An antibody Fv against a polymerase beta nucleotidyltransferase domain

This site, on a bacterial polymerase beta nucleotidyltransferase domain-containing protein, posed a problem of mixed chemistry. Acidic and basic side chains lay among exposed hydrophobic ones, so an antibody had to cover the greasy parts without stranding a charge. Every structure and every verdict on binding here came from computation, not measurement.

The target: MNALIKEKVGLFLERLSDNGITPEKAYIFGSYAKGIENRLSDIDIAIISSGLSNDRFKERIRLMKIAYSVDSRIEPVPFNSATFVEEDPLVWEILTTGMLL

The starting Fv: VH: QVQLQQSGAELVRPGTSVKVSCKASGYDFTHHAIEWIKQRPGQGLEWIGVIDLWFDSINYNEKFRVKATLTADKSSSTAYMQLSSLTSDDSAVYFCARFPLNYWGQGTLVTVSA VL: DIVMTQAAPSVPVTPGESVSISCRSSKSLVGSSGRSSLFWFLQRPGQSPQVLIYRASIRASGVPDRFSGSGSGTAFTLRISRVEAEDVGVYYCMQSFSDPLTFGSGTRLEIK

Co-folded model of the target and the binder:
């Protein structure tokens, strides 16, 4: 994982906390976790917090607006802690190929 | 508020060089990338390249790799584009914009005239 | 390079009516998120382009809700409801899926 990418993601996590969204866990997944990215590839970040509501559409938009202020390549995927379960195929991918932050 | 202020219009002769500046304010210049876009009169938009101040990287559209040189001065929060060996085909308005093109400079008209 | 095609060079409209502007890409723009890396811009006469829509369907800050983007993959539409005089200008689509960034040729919105 490129150290500059980790620093950029760290800035995003700080901005989430500044906006009242405290991540309990976070993962980088997708092309950046697999090492197959290019400069325009999405930086896929799972954000797990009990403070995220069940309205996943609204929460994703809220997170994307914060991410846009840091780096528009950041693609946040919100999970309420209760919904971050292996039965979800996306969660399985995150747990098996992702990088815990 | 984010602003990108470009240098003024240039009237130059063929075969010379010109350097356009783009001064950023209202944000941390070193956390973002600056894109450069060409627009010939009455025509569409062409991407020239990007200089990323966070990753310290430059990527060019191959069509412009020899024509344009992108640089920046972090201490003055200013990006630059130099165009070399100017011809009439280089007459255009040149924009700088912050990636992902949500903030644009006002444009710099470059006119190459014999 | 990904070719962006806007087949209509101009679209006439009567104020208050709705209009749609089409854009096609030569390659799928779908990223790992399932969203398409597509922008819509408006360039008013004598002005710099301004972003209206990013990721095919998300309105930029300050853009009225009468602008909406739809489509995915290779085919995209910008819809403008209740067209106003200030909407006159050239509309460009742009892909940000891969370098070089490429724009459509533009569609001019004209009041008839």
């Amino acid at each position: 994982m490129n150290a500059l990418i980790k620093e950029k993601v760290g800035l995003f996590l700080e901005r989430l906390s500044d906006n009242g969204i405290t991540p309990e866990k976070a993962y980088i997944f997708g092309s950046y976790a697999k090492g197959i990215e290019n400069r325009l590839s999405d930086i896929d970040i799972a954000i797990i917090s009990s403070g995220l509501s069940n309205d996943r559409f609204k929460e994703r938009i809220r997170l994307m607006k914060i991410a846009y202020s840091v780096d528009s390549r950041i693609e946040p995927v919100p999970f309420n802690s209760a919904t971050f379960v292996e039965e979800d195929p996306l969660v399985w991918e995150i747990l098996t190929t992702g990088m815990l932050l | 508020q984010v602003q990108l202020q470009q240098s003024g219009a240039e009237l130059v002769r063929p075969g010379t060089s010109v350097k356009v500046s783009c001064k950023a304010s209202g944000y941390d210049f070193t956390h973002h990338a600056i894109e450069w876009i060409k627009q010939r009169p009455g025509q569409g938009l062409e991407w020239i390249g990007v200089i990323d101040l966070w990753f310290d990287s430059i990527n060019y559209n191959e069509k412009f790799r020899v024509k344009a040189t992108l640089t920046a001065d972090k201490s003055s929060s200013t990006a630059y584009m130099q165009l070399s060996s100017l011809t009439s085909d280089d007459s255009a308005v040149y924009f700088c914009a912050r990636f992902p093109l949500n903030y644009w400079g006002q444009g710099t008209l470059v006119t190459v005239s014999a | 390079d990904i070719v962006m095609t806007q087949a209509a060079p101009s679209v006439p409209v009567t104020p208050g009516e709705s209009v749609s502007i089409s854009c096609r890409s030569s390659k799928s723009l779908v990223g790992s998120s399932g969203r398409s890396s597509l922008f819509w811009f408006l360039q008013r006469p004598g002005q710099s382009p301004q972003v209206l829509i990013y990721r095919a369907s998300i309105r930029a800050s300050g853009v009225p809700d009468r602008f909406s983007g739809s489509g995915s993959g290779t085919a995209f539409t910008l819809r403008i409801s209740r067209v106003e005089a200030e909407d006159v200008g050239v509309y460009y689509c742009m892909q940000s899926f891969s370098d070089p960034l490429t724009f459509g040729s533009g569609t001019r919105l004209e009041i008839k």

Numbering runs sequentially along each chain. Antibody residues are marked heavy-chain or light-chain, and unmarked ones are the target's. Each step was compared with the template, the best design up to that point.

The first step changed heavy-chain proline 100 and asparagine 102, both against Tyr68, to valine, along with light-chain arginine 35 to glycine and arginine 55 to tryptophan. Both arginines had paired with Glu75, the latter also with Asp42. The swaps left a much weaker predicted binder. No reliable pose emerged, perhaps because the acidic patch had lost its partners.

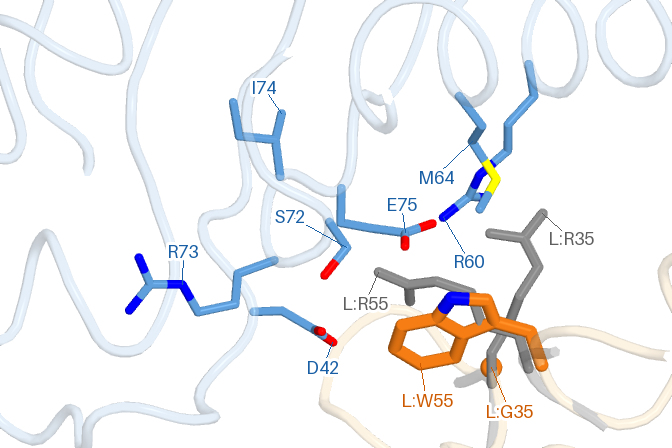
Light-chain arginine 55 to tryptophan and arginine 35 to glycine, overlaid on the earlier pose near Asp42 and Glu75, with old side chains gray, new ones orange and target residues blue. Dashes in these pictures mark polar contacts in a single prediction; the discussion ignores those that don't recur across predictions.

Next came heavy-chain phenylalanine 55 to tryptophan, against Leu4 and Ile5, with light-chain serine 33 to tyrosine and arginine 55 to lysine, both at Asp42 and Glu75. Against the template, this variant tied on predicted affinity and was set aside. The tryptophan kept the old packing, while the tyrosine reached Phe29, Gly30, Asp44 and Leu90 and hydrogen-bonded to Glu93. The lysine held the salt bridges but lost Met64 and the Ser72 backbone, so gain and loss may have cancelled.

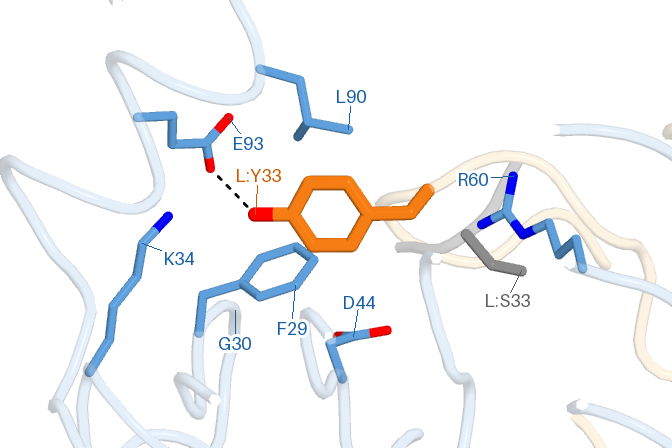
Light-chain serine 33 to tyrosine, with Phe29, Leu90 and Glu93.

Step three took light-chain serine 33, hydrogen-bonded to Asp42, to lysine; serine 98, grazing Leu40, to valine; and aspartate 99, paired with Arg39, to lysine. This was predicted to be strongly unfavorable for binding. The complex could not be modelled confidently, and facing Arg39 with a positive charge was a plausible cause.

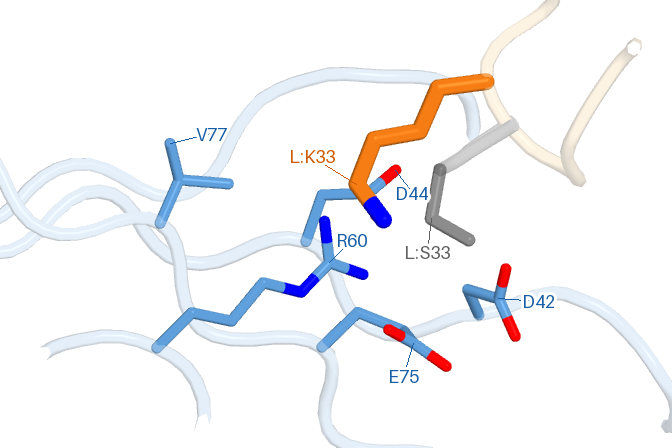
Light-chain serine 33 to lysine, with Asp42, Asp44 and Glu75.

Step four combined light-chain serine 33 to tyrosine, beside Asp42, with serine 96 to arginine and serine 98 to valine, both at the edge of Leu40. The variant showed sharply reduced binding in the prediction. It had no dependable pose. Since the tyrosine had been accommodated before, I suspected the other two swaps.

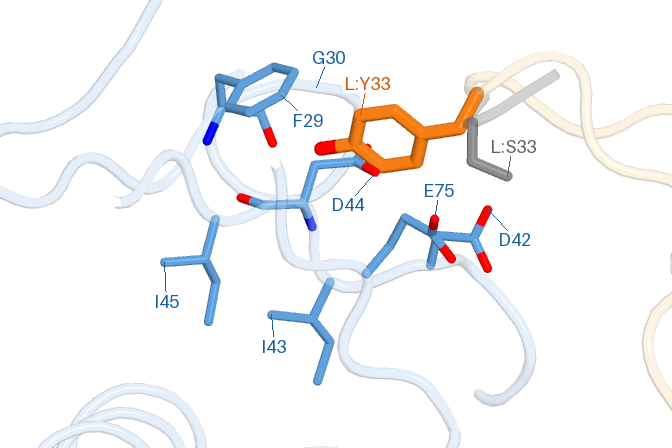
Light-chain serine 33 to tyrosine, overlaid on the earlier pose near Phe29, Asp42 and Asp44.

Step five changed heavy-chain histidine 31, backbone-bonded to Lys8, to glutamine. In the light chain, arginine 35 went to histidine, serine 96 to isoleucine and aspartate 99 to tryptophan, at Glu75, Leu40 and Arg39 respectively. In a word, the prediction was worse, and by far. The pose was again uncertain, possibly because salt bridges to both Glu75 and Arg39 had been given up.

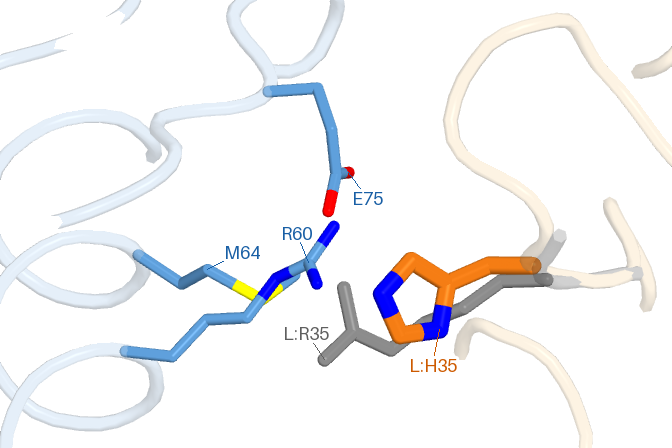
Light-chain arginine 35 to histidine, overlaid on the earlier pose near Arg60, Met64 and Glu75.

Step six put tyrosine in place of heavy-chain histidine 32, which brushed Val70, heavy-chain phenylalanine 55, on Leu4 and Ile5, and light-chain serine 33, at Asp42. This left a much stronger predicted binder, which became the template. Heavy-chain Tyr32 lay against Lys8 and bonded to the Val70 backbone, heavy-chain Tyr55 bonded to Asn2, and light-chain Tyr33 again spanned Phe29, Leu90 and Glu93. The pose shifted, costing heavy-chain Trp54 its hold on Glu7 and Lys8. Rings tipped with hydroxyls probably suited these half-polar surfaces, though no one tyrosine could be credited.

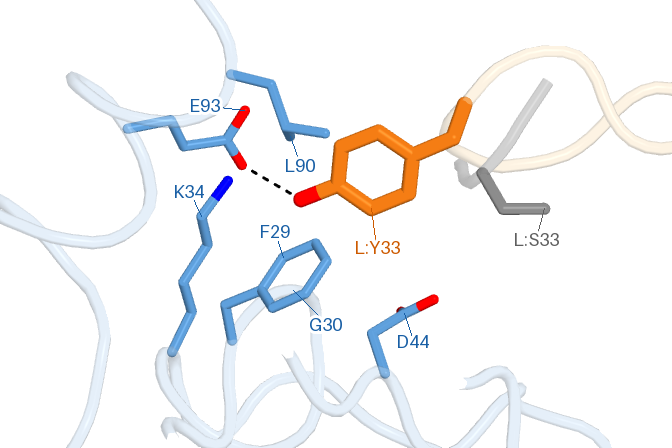
Light-chain serine 33 to tyrosine near Phe29, Leu90 and Glu93, with the old binder overlaid on the new pose.

Step seven changed heavy-chain proline 100, now against Arg73, to glycine, light-chain phenylalanine 97, skimming Leu40, to isoleucine, and light-chain aspartate 99, Arg39's partner, to asparagine. The variant lost heavily on predicted affinity. No convincing pose remained, perhaps because a loop had loosened as a salt bridge was removed.

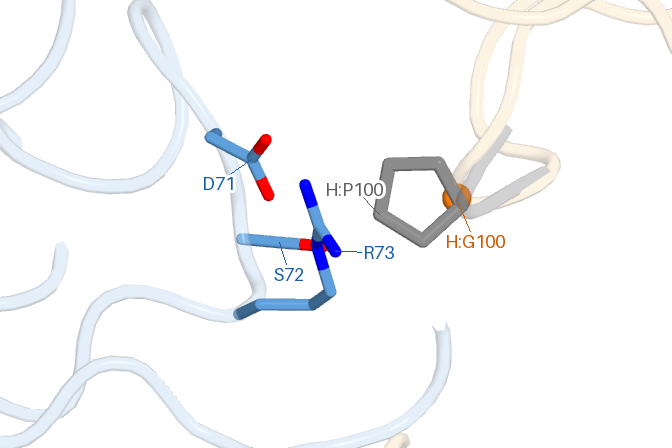
Heavy-chain proline 100 to glycine, overlaid on the earlier pose near Ser72 and Arg73.

Step eight swapped heavy-chain asparagine 102 to glycine and light-chain alanine 60 to leucine, both on Tyr68, and light-chain arginine 35, by then bridging Asp42, Asp44 and Glu75, to serine. The set was predicted to favor binding and was carried forward. The serine hydrogen-bonded to Arg60 and Glu75, the leucine lay on Tyr68, and the glycine nearly let go of it. Light-chain Tyr54 and Arg55 both gained contact with Met64, and this seating may have repaid the lost salt bridges.

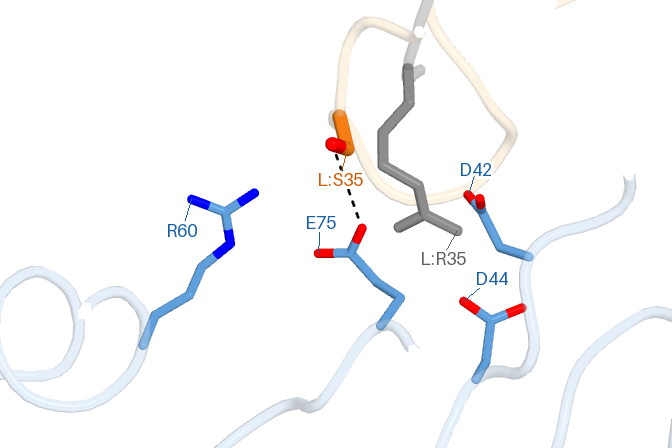
Light-chain arginine 35 to serine, with Asp42, Asp44, Arg60 and Glu75.

Step nine changed heavy-chain tryptophan 54, on Leu4, to phenylalanine and phenylalanine 99, on Arg39, Leu40 and Arg73, to glycine. Light-chain tyrosine 33, bonded to Glu93, went to tryptophan, and aspartate 99, at Arg39, to asparagine. Modelled binding was greatly reduced. Both new rings still packed, but the bond to Glu93 was gone, the glycine held nothing and the asparagine formed no salt bridge. Stripping the surface around Arg39 seemed the likeliest cost.

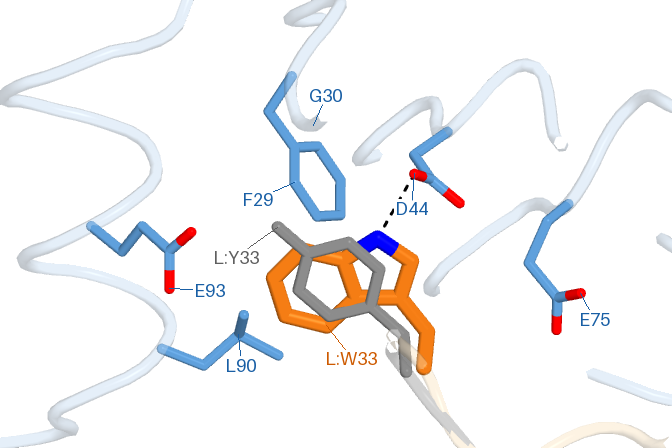
Light-chain tyrosine 33 to tryptophan, with Phe29, Asp44, Leu90 and Glu93.

Step ten took heavy-chain valine 50, on Arg39, to leucine. In the light chain, serine 35, between Arg60 and Glu75, went to glutamate; arginine 59, near Lys65, to leucine; and leucine 101, on Leu40, to phenylalanine. The computed verdict was far worse. The glutamate sat close to Asp42 and Glu75, presumably repelling them, and heavy-chain Glu35 lost its salt bridge to Arg39.

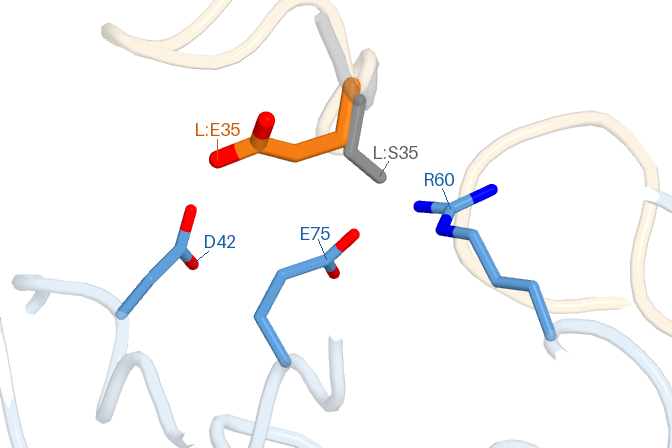
Light-chain serine 35 to glutamate, with Asp42, Arg60 and Glu75.

Step eleven changed heavy-chain phenylalanine 99, over Arg39, Leu40 and Arg73, to leucine, light-chain serine 35, at Arg60 and Glu75, to proline, and light-chain isoleucine 58, on Met64, to phenylalanine. These left a weaker predicted binder. The new ring added Arg60 and Ile61, apparently too little to offset a leucine that only grazed Arg39 and a proline with no hydroxyl to offer.

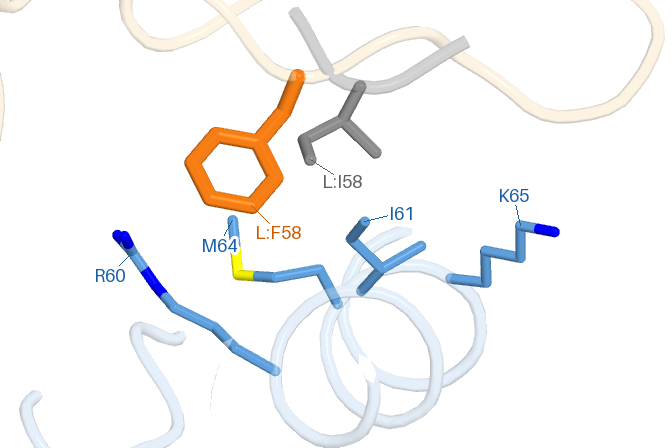
Light-chain isoleucine 58 to phenylalanine, with Arg60, Ile61 and Met64.

Step twelve took light-chain tyrosine 33, across Phe29, Leu90 and Glu93, to asparagine; leucine 60, on Tyr68, to tyrosine; and phenylalanine 97, beside Leu40, to leucine. The variant fell far behind the template on predicted affinity. The new tyrosine bonded to Tyr68, but the asparagine retreated to Asp42 and Glu75, and heavy-chain Tyr32 lost Lys8 and Val70. Weakening both flanks probably explained it.

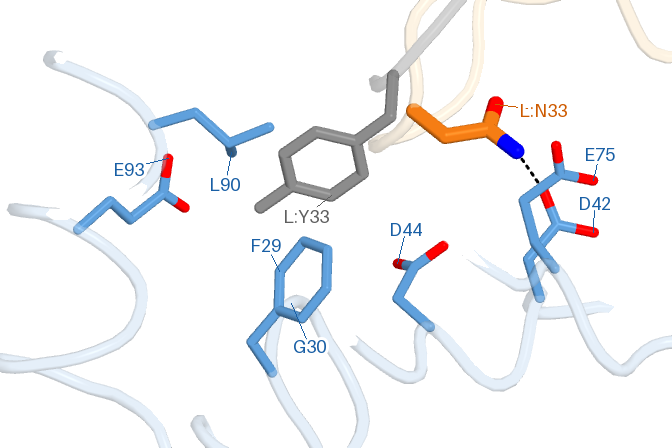
Light-chain tyrosine 33 to asparagine, with Phe29, Asp42, Leu90 and Glu93.

Step thirteen changed heavy-chain proline 100 to isoleucine and glycine 102 to aspartate, which had only brushed Ser72 and Tyr68 respectively. Light-chain glycine 31, with no steady contact, went to lysine, and phenylalanine 97, beside Leu40, to asparagine. This was predicted to be favorable and became the template. The lysine bonded to the Leu40 backbone and lay against Asp42, and the aspartate packed on Tyr68, while the other two stayed marginal. Adding contacts where little could be lost likely helped.

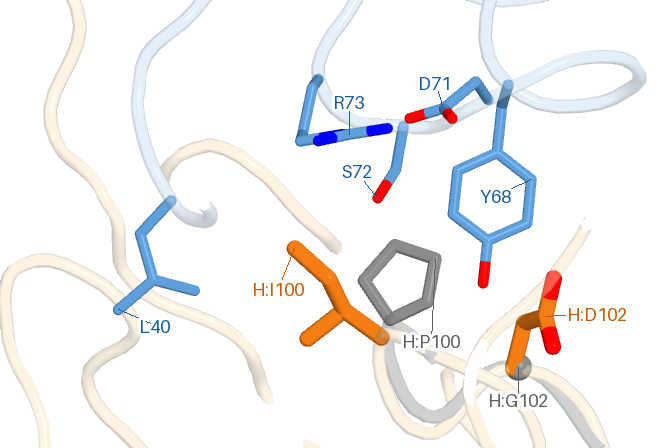
Heavy-chain proline 100 to isoleucine and glycine 102 to aspartate, with Tyr68, Ser72 and Arg73.

Step fourteen swapped heavy-chain tryptophan 54, on Leu4, to phenylalanine, light-chain serine 35, bonded to Glu75, to isoleucine, and light-chain serine 98, near Leu40, to asparagine. The variant showed reduced binding in the model. The isoleucine packed on Arg60, Met64 and Glu75, perhaps covering a carboxylate without replacing its hydrogen bond. The other contacts changed little.

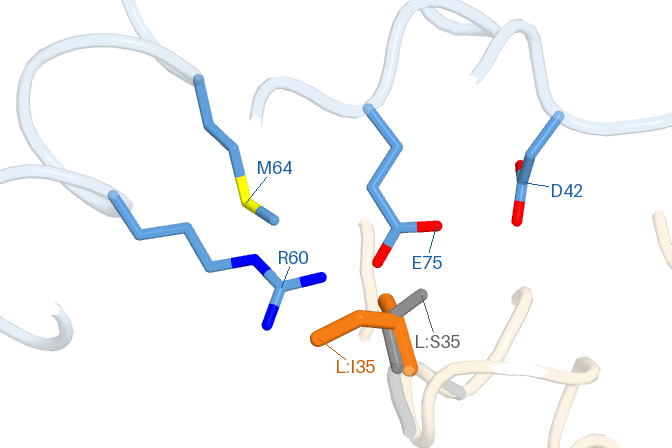
Light-chain serine 35 to isoleucine, with Arg60, Met64 and Glu75.

Step fifteen changed heavy-chain tyrosine 32, at Lys8 and Val70, to isoleucine and phenylalanine 99, over Leu40, to tryptophan. Light-chain tyrosine 54, at Met64, Tyr68 and Ser72, went to leucine, and arginine 55, at Asp42 and Glu75, to lysine. Summed up, the prediction was much worse. The tryptophan kept its packing and the lysine its salt bridges, but hydrogen bonds to the backbone of Met64, Val70, Ser72 and Arg73 vanished, which probably loosened the fit.

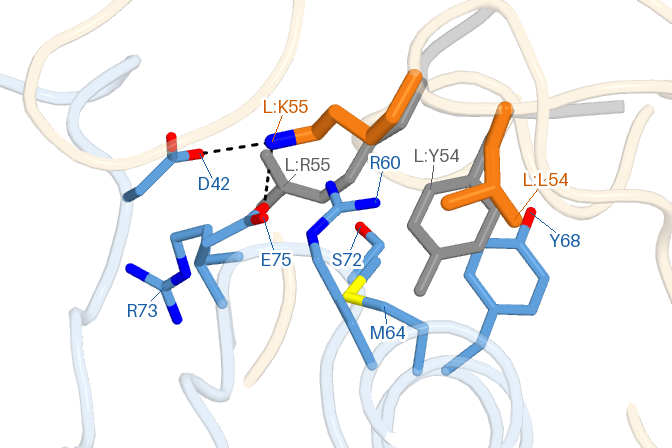
Light-chain arginine 55 to lysine and tyrosine 54 to leucine, with Asp42, Met64, Tyr68 and Glu75.

Step sixteen took heavy-chain tyrosine 32, bonded to Val70, to tryptophan, light-chain tyrosine 54, bonded to Met64, to histidine, and light-chain leucine 101, on Leu40, to glutamate. That left a far weaker predicted binder. It had no trustworthy pose, plausibly because both hydroxyls were gone and a charge now faced Leu40.

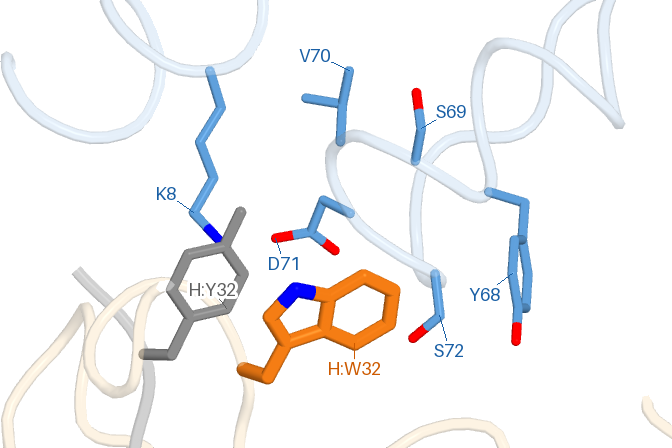
Heavy-chain tyrosine 32 to tryptophan, with Lys8, Tyr68 and Val70.

The best design was the template from step thirteen, which also carried the swaps of steps six and eight. Its modelled interface was confident, and it was predicted to bind far better than the start.

Its sequence: VH: QVQLQQSGAELVRPGTSVKVSCKASGYDFTHYAIEWIKQRPGQGLEWIGVIDLWYDSINYNEKFRVKATLTADKSSSTAYMQLSSLTSDDSAVYFCARFILDYWGQGTLVTVSA VL: DIVMTQAAPSVPVTPGESVSISCRSSKSLVKSYGSSSLFWFLQRPGQSPQVLIYRASIRLSGVPDRFSGSGSGTAFTLRISRVEAEDVGVYYCMQSNSDPLTFGSGTRLEIK

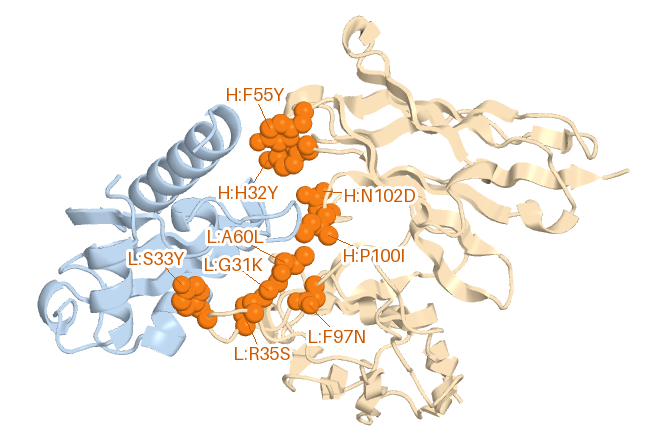
The final complex, with the target pale blue, the binder pale orange and side chains that differ from the start as orange spheres.

Although no swap was tried alone, the predictions favored tyrosines that both packed and hydrogen-bonded: light-chain Tyr33 by Phe29 and Glu93, light-chain Tyr54 by Met64 and Tyr68, and heavy-chain Tyr32 by Lys8 and Val70, with heavy-chain Tyr55 bonding to Asn2. At Asp42 and Glu75 they favored light-chain Arg55, which also reached the target backbone, supported by light-chain Lys31 and the small, polar light-chain Ser35. Around Arg39 they favored the acids of light-chain Asp99 and heavy-chain Glu35, and over Leu40 the ring of heavy-chain Phe99 and the hydrophobic light-chain Leu101. They disfavored removing Arg39's acidic partners, placing an acid beside Glu75 or against Leu40, and giving up hydrogen bonds to the target backbone.